# Side-chain swaps in a nanobody against a Brochothrix DUF779 protein

A surface that mixes oily side chains with acidic ones poses a double problem. A binder has to cover the nonpolar groups closely, yet any carboxylate it shields from water needs a new polar partner. The site on this target, a DUF779 domain-containing protein from Brochothrix, presented that problem to a 113-residue nanobody.

Target sequence: MKVTDEAQAFLAPILAAYEALDTICVFDSSCDCGSEHGDATHHHLSLSLEAPLPDDIVMPINGHLNVAWNKELNEKVANIIIDYNDAGLFVRQ

Starting nanobody sequence: DVQLQASGGGSVQAGGSLRLSCVASQNIPDYFLLGWYRQVPGSQRERVALIQLGSPIYAGSVEGRFTISRDNAKNSIYLQMNNLKPEDSAVYYCRASDNGDYWGQGTQVTVSS

This is the structural model for those sequences.
Amino acid sequence: MKVTDEAQAFLAPILAAYEALDTICVFDSSCDCGSEHGDATHHHLSLSLEAPLPDDIVMPINGHLNVAWNKELNEKVANIIIDYNDAGLFVRQ
Amino acid sequence: DVQLQASGGGSVQAGGSLRLSCVASQNIPDYFLLGWYRQVPGSQRERVALIQLGSPIYAGSVEGRFTISRDNAKNSIYLQMNNLKPEDSAVYYCRASDNGDYWGQGTQVTVSS
């Protein structure tokens, strides 16, 4: 798992404004879109800036930023990249 | 110190609707994160719907059925829950976070088949 320099630069002023905020949480936002019978399940990971939930895995990125996730996502998050572009903060693989 | 009061839970049949409300003791525009979480006894608390950075974010299991909103004039956060399923039965907690982290007391939602 990596957090790009672009994502860290975007986060820095937010983390400075909110002293208790130091964590990106990754969670499953997959949905069964568009069909009752199809394989229309969309596997998505979403990001939120919040303290970890109880029993979350927490991985330090640097002295100012952690990433957290539920252990059930360990395999899904192993090789993700948290990045930033004109559309905002996002997960890519 | 911020206080949150959650209400609107109850019992409904599958396919029904409920609207949860959460009233904050201070202006909600000052909060970085506003959200609803739920918990079934014996399980971890899970995210349901959040407002952060100007956009709502939903758990996949509720997307298209639930809508989070806020009314700044009433210092309130809402969760409109439509097409309820037995799997939605839980205690629902509202949350507000800025430099502190504040949780409501919870409201029970029970959906019978």

All structures and verdicts here came from computed predictions of the interface, and none from measured affinity. Residues are numbered sequentially along each chain, without an antibody numbering scheme.

In the starting model, the binder used both its framework and its complementarity-determining loops (CDRs). They met a largely nonpolar target patch formed by Ile14, Tyr18, Leu21 and Leu49, along with the target's aromatic Phe27 and acidic Glu50. Each variant made a single swap in the reference, meaning the best design up to that point, and was judged against it.

## Phe32Trp

The binder's Phe32, in CDR1, lay against target Ile14, Tyr18, Leu21 and Leu49. Swapping it for tryptophan was predicted to be strongly deleterious, and the starting design remained the reference. The variant could not be placed reliably on the target. The larger double ring may not have fitted the space that held the phenyl group.

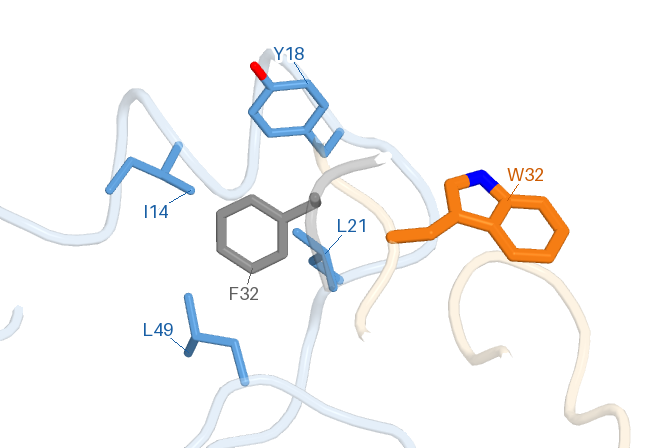
Phe32Trp is shown with the old side chain in gray, the new one in orange, and target Ile14, Tyr18, Leu21 and Leu49 in blue. In every panel, a dashed line is a polar contact in that particular model; the text goes by what most predictions agree on, which may be fewer bonds.

## Ser55Lys

Ser55, in the binder's CDR2, had no consistent contact with the target. Lysine here was predicted to be beneficial, and this variant became the reference. Lys55 only grazed target Ala87, which hardly explained the gain. Its positive charge may have complemented the target's overall acidity.

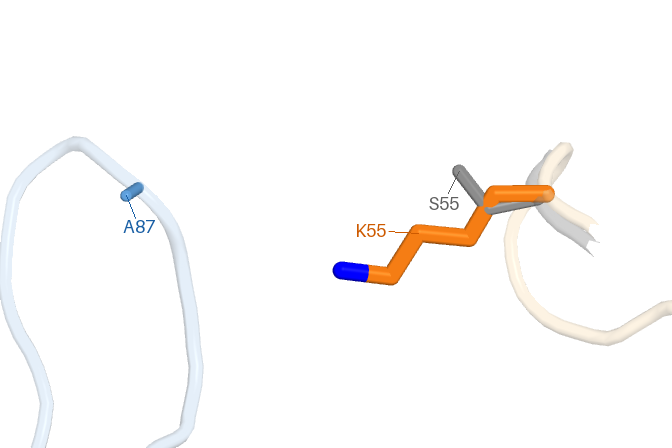
The Ser55Lys swap is shown with target Ala87.

## Asp98Gly

In the reference, Asp98 of the binder's CDR3 made only glancing contact with target Tyr18. The swap to glycine was predicted to be deleterious and was dropped. Gly98 still brushed Tyr18, and binder Leu50 gained contact with target Phe27, but binder Phe32 lost target Ile14, Tyr18 and Leu21. A more flexible CDR3 may have unsettled the neighboring nonpolar contacts.

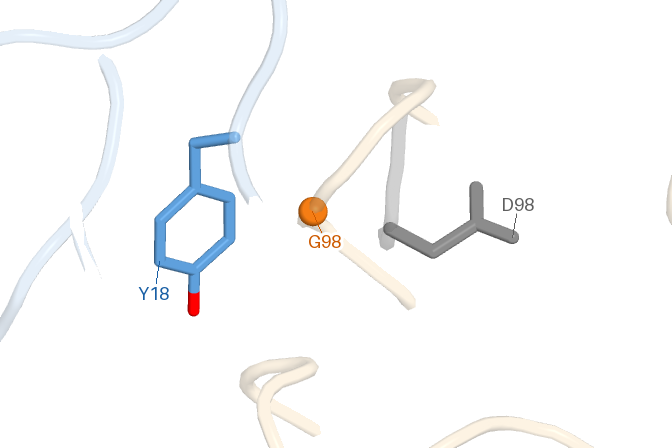
Asp98Gly appears beside target Tyr18.

## Asn99Leu

The binder's Asn99, also in CDR3, rested against target Tyr18. Leucine in its place was predicted to be deleterious, so asparagine stayed. Leu99 kept the Tyr18 contact, while binder Leu50 and Gln52 gained contacts with target Phe27 and Ser48, respectively. These changes did not explain the result, though a polar amide may suit this position better than a hydrocarbon.

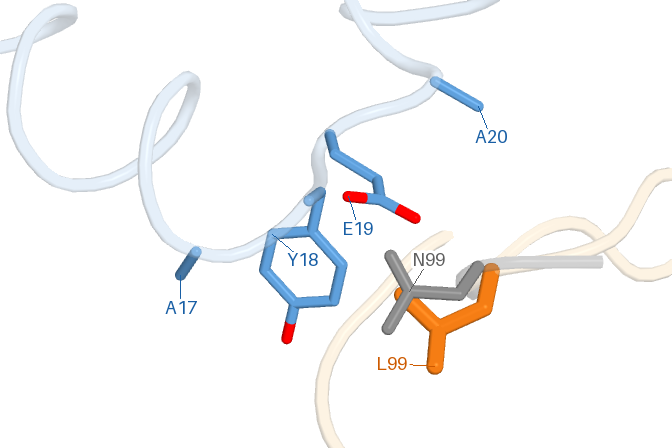
Asn99Leu is shown with target Ala17, Tyr18, Glu19 and Ala20.

## Arg95His

Arg95, in the binder's CDR3, formed a salt bridge with target Glu50. Replacing it with histidine was predicted to be strongly deleterious, and the reference stood. No dependable arrangement of the complex emerged. Histidine is shorter than arginine and mostly uncharged at neutral pH, so it probably lacked both the reach and the charge to pair with the carboxylate.

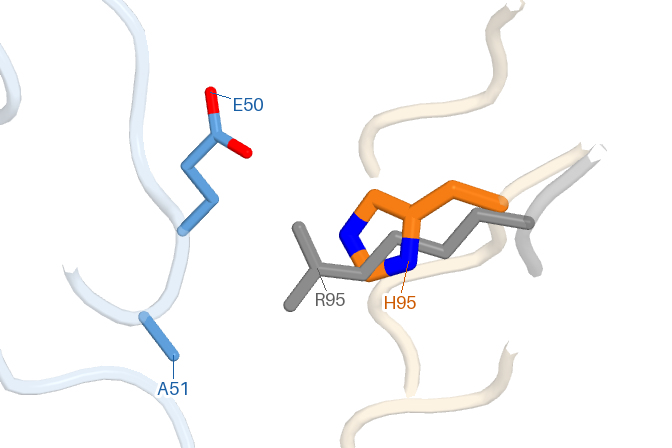
Arg95His is drawn with target Glu50 and Ala51.

## Phe32Ile

This swap put isoleucine in place of the binder ring that covered target Ile14, Tyr18, Leu21 and Leu49. It was predicted to be highly deleterious and was discarded.

Ile32 found no lasting contact, and the nanobody shifted. Binder Tyr31 took over target Tyr18 and Leu21, while binder Arg47 lost its packing against target Cys25 and Glu50. Together with the tryptophan variant, this suggested that the patch called for the size and flat shape of phenylalanine as well as its hydrophobicity.

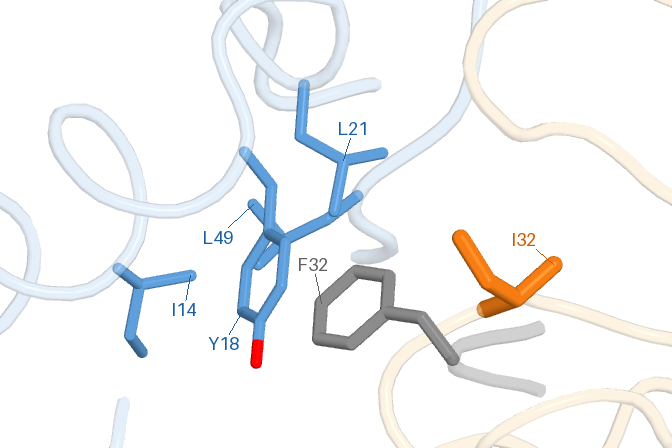
Phe32Ile is shown with target Ile14, Tyr18, Leu21 and Leu49.

## Ile57Met

Ile57, in the binder's CDR2, leaned on target Phe27. In this reference, methionine was predicted to be strongly deleterious and was not adopted. Met57 still met Phe27, and new contacts included binder Tyr31 with target Tyr18. However, binder Phe32 came away from target Ile14, Tyr18 and Leu21. The longer side chain may have been accommodated here at the expense of that patch.

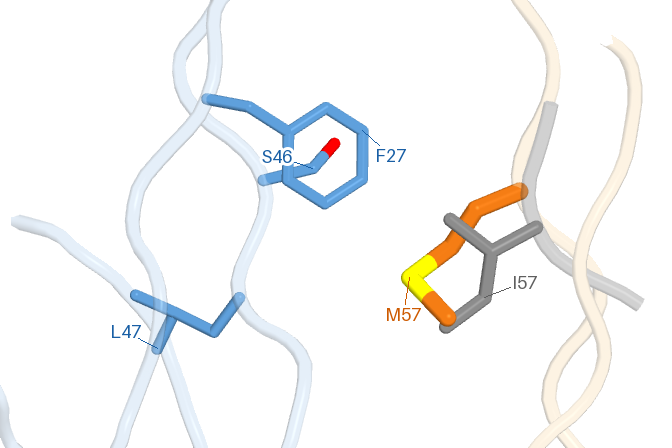
Ile57Met appears with target Phe27, Ser46 and Leu47.

## Ile57Val

Valine shortened the same binder isoleucine, the one against target Phe27, by a single carbon. The change was predicted to be strongly deleterious, leaving the reference as it was. The model gave no trustworthy placement from which to read contacts. Valine may have been too short to sit well against the ring.

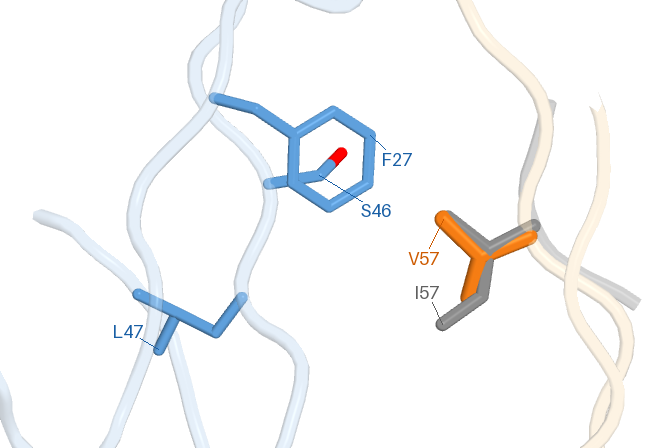
Ile57Val is drawn with target Phe27, Ser46 and Leu47.

## Gln52Leu

The binder's Gln52, in CDR2, lay against target Leu49 and hydrogen-bonded to its backbone. Leucine was predicted to be highly deleterious here, so glutamine was retained. Leu52 contacted target Ser48 and Leu49, but its side chain could not make the hydrogen bond. Binder Phe32 also lost target Ile14, and binder Asn99 lost target Tyr18. The amide probably helped align the loop with the target strand.

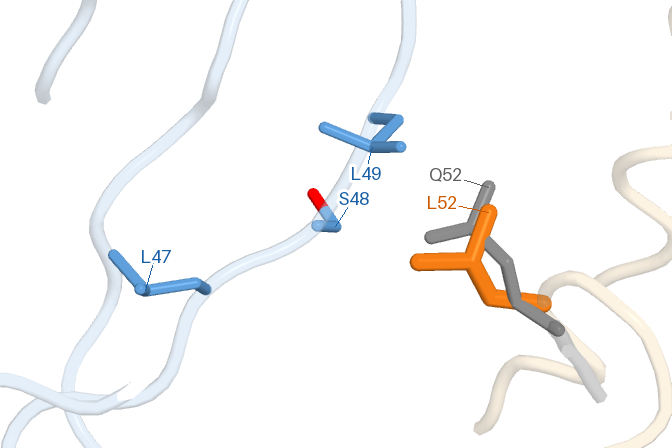
Gln52Leu is shown beside target Leu47, Ser48 and Leu49.

## Tyr58Arg

Tyr58, in the binder's CDR2, only skimmed target Phe27 and Ser29. Arginine was predicted to be beneficial, making Ser55Lys+Tyr58Arg the reference.

Arg58 formed a salt bridge with target Asp32, and its backbone hydrogen-bonded to target Ser29 and to the backbone of target Ser30. The backbones of binder Ala59 and Glu63 gained hydrogen bonds to target Ser30 and Thr41, respectively. Attraction to this acidic stretch may have drawn the main chain close enough to bond.

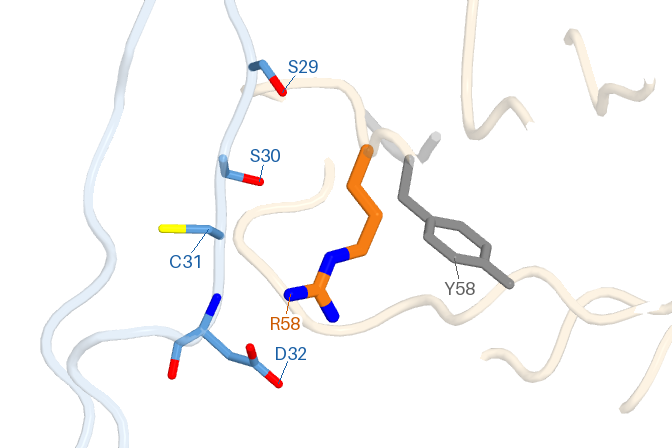
Tyr58Arg is shown with target Ser29, Ser30, Cys31 and Asp32.

## Leu50Asp

In the new reference, Leu50 of the binder's CDR2 sat against target Phe27. Aspartate was predicted to be strongly deleterious and was set aside. Asp50 held no stable contact, the nanobody moved, and binder Tyr31 replaced Phe32 at target Tyr18 and Leu21. A carboxylate is costly to strip of water, and it was probably a poor match for an aromatic ring on an already acidic surface.

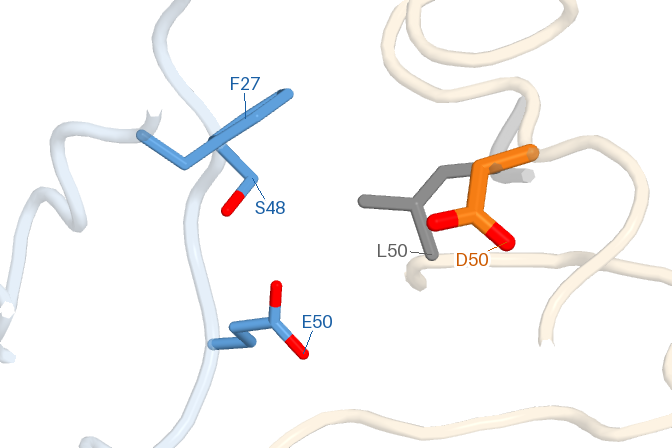
Leu50Asp appears with target Phe27, Ser48 and Glu50.

## Gln52Leu on Ser55Lys+Tyr58Arg

Binder Gln52 now touched target Ser48 and Leu49 and still bonded to the Leu49 backbone. The leucine swap was again predicted to be strongly deleterious and was not kept. Leu52 retained only Ser48. Among other losses, binder Phe32 left target Ile14, and binder Arg58 gave up its bond to target Ser29. The same result in both backgrounds supported the inference that the amide's hydrogen bond mattered.

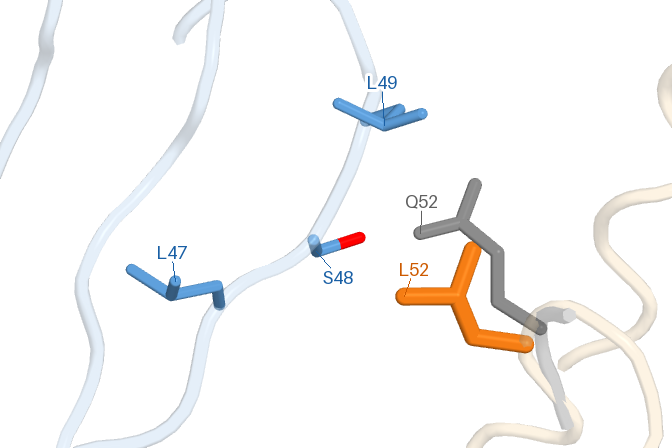
Gln52Leu is drawn with target Leu47, Ser48 and Leu49.

## Ile57Met on Ser55Lys+Tyr58Arg

Binder Ile57 still rested on target Phe27, now with Arg58 as its neighbor in the chain. This time methionine was predicted to be beneficial, and the reference became Ser55Lys+Ile57Met+Tyr58Arg.

Met57 kept the Phe27 contact and nothing changed elsewhere, so contacts alone did not explain the gain. Binder Phe32, however, stayed seated, unlike in the earlier methionine variant. The two backgrounds differed only by Tyr58Arg, whose added bonds may have steadied the interface enough to accept a longer, more flexible side chain.

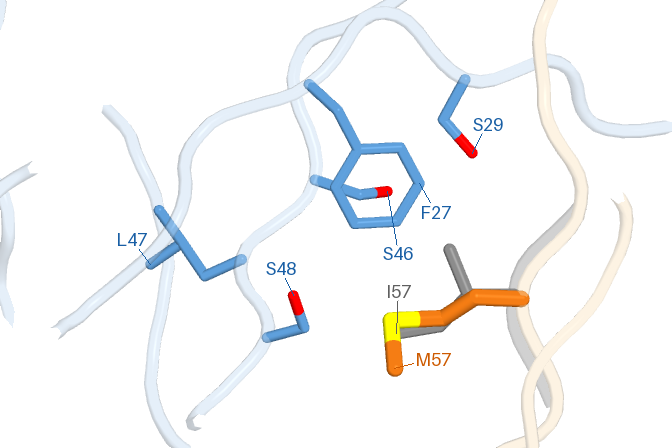
Ile57Met is shown with target Phe27, Ser29, Ser46, Leu47 and Ser48.

## Asp98Leu

By this stage, binder Asp98 made a hydrogen bond to target Tyr18. Exchanging it for leucine was predicted to be deleterious, and aspartate stayed. Leu98 had no persistent partner, and binder Phe32 lost target Ile14, Leu21 and Leu49. The polar link to Tyr18 may have helped keep that ring over its patch.

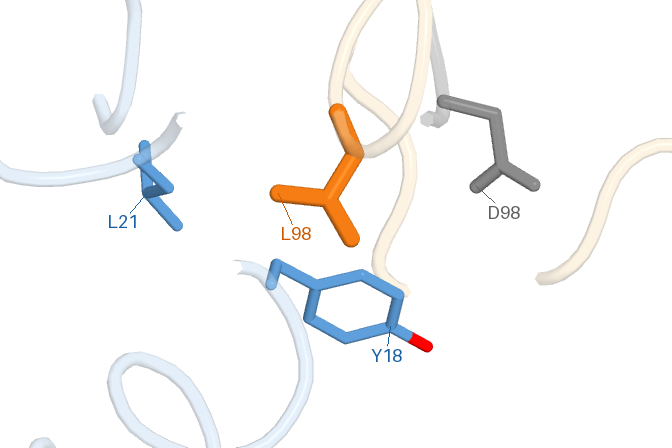
Asp98Leu appears beside target Tyr18 and Leu21.

## Leu33Met

Leu33, in the binder's CDR1, lay alongside target Glu50. The methionine variant was predicted to be deleterious and was not carried forward. Met33 kept that contact, and gains elsewhere included a hydrogen bond from binder Arg95 to the backbone of target Ala51. Yet binder Phe32 lost target Ile14 and Leu49, and binder Arg47 lost target Cys25. The new contacts apparently did not repay the disturbed packing.

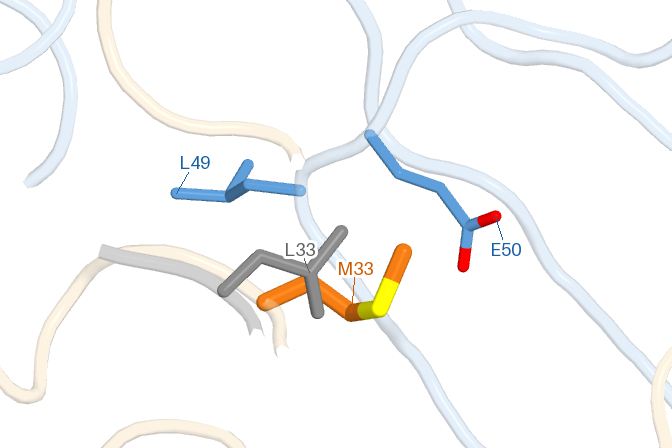
Leu33Met is drawn with target Leu49 and Glu50.

## Asp98Gly on Ser55Lys+Ile57Met+Tyr58Arg

Here glycine replaced a binder Asp98 that was hydrogen-bonded to target Tyr18. The swap was predicted to be deleterious, and the reference was unchanged. Gly98 lightly brushed target Ala20 and Leu21, binder Tyr31 gained target Tyr18, and binder Phe32 lost target Ile14, Leu21 and Leu49. Every swap at position 98 had loosened Phe32, which suggested that the aspartate supported it indirectly.

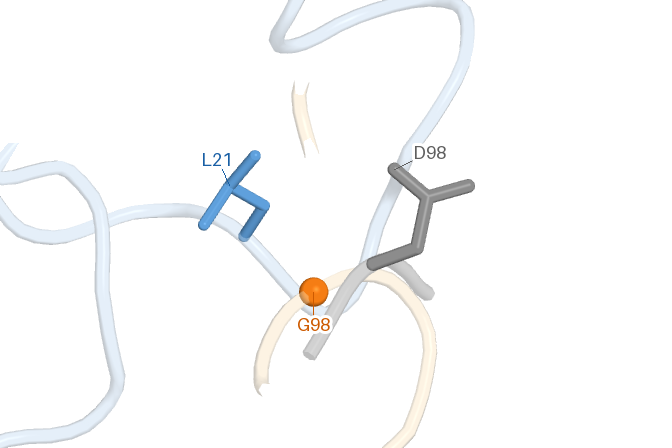
Asp98Gly is shown with target Leu21, with the old binder superimposed on the new pose.

## The final design: Ser55Lys+Ile57Met+Tyr58Arg

The best design carried three swaps, all in CDR2. Together they were predicted to be strongly beneficial relative to the start, and the interface was modelled with confidence. The backbone bonds from binder Arg58 and Ala59 persisted, and binder Gly60 made a main-chain hydrogen bond with target Asp28. The salt bridge to target Asp32 was not among the final contacts.

Final nanobody sequence: DVQLQASGGGSVQAGGSLRLSCVASQNIPDYFLLGWYRQVPGSQRERVALIQLGKPMRAGSVEGRFTISRDNAKNSIYLQMNNLKPEDSAVYYCRASDNGDYWGQGTQVTVSS

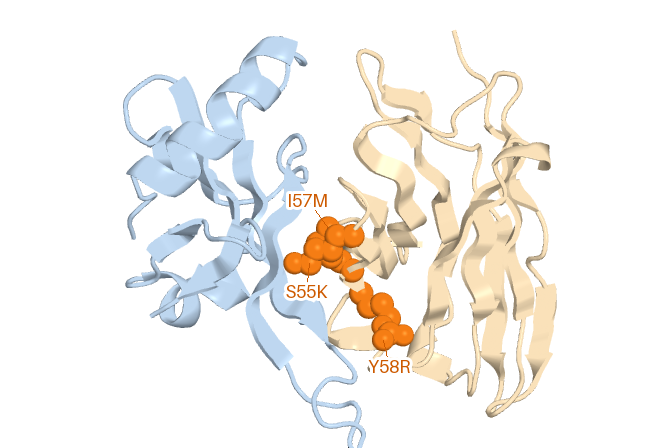
The whole final complex is shown with the target in pale blue, the binder in pale orange and the side chains that differ from the start as orange spheres.

## What this target wants from a binder

At the target's Ile14, Tyr18, Leu21 and Leu49, the predictions favored phenylalanine at binder position 32 over a larger ring or a branched chain. Many deleterious swaps elsewhere also loosened this contact. Nearby, they favored the binder's polar Asp98 and Asn99.

Target Phe27 was best served by the binder's nonpolar Leu50 and by isoleucine or methionine at 57, with methionine preferred only alongside Arg58. Target Glu50 was met by the binder's positively charged Arg47 and Arg95, a hydrogen bond from Tyr37 and the side chain of Leu33. The models also favored binder Gln52 for bonding to the target's Leu49 backbone, and basic side chains at binder positions 55 and 58.

The predictions argued against an acid facing target Phe27, against shortening binder residue 57 or weakening the charge at 95, against glycine at 98, and against trading the polar groups at 52, 98 and 99 for leucine.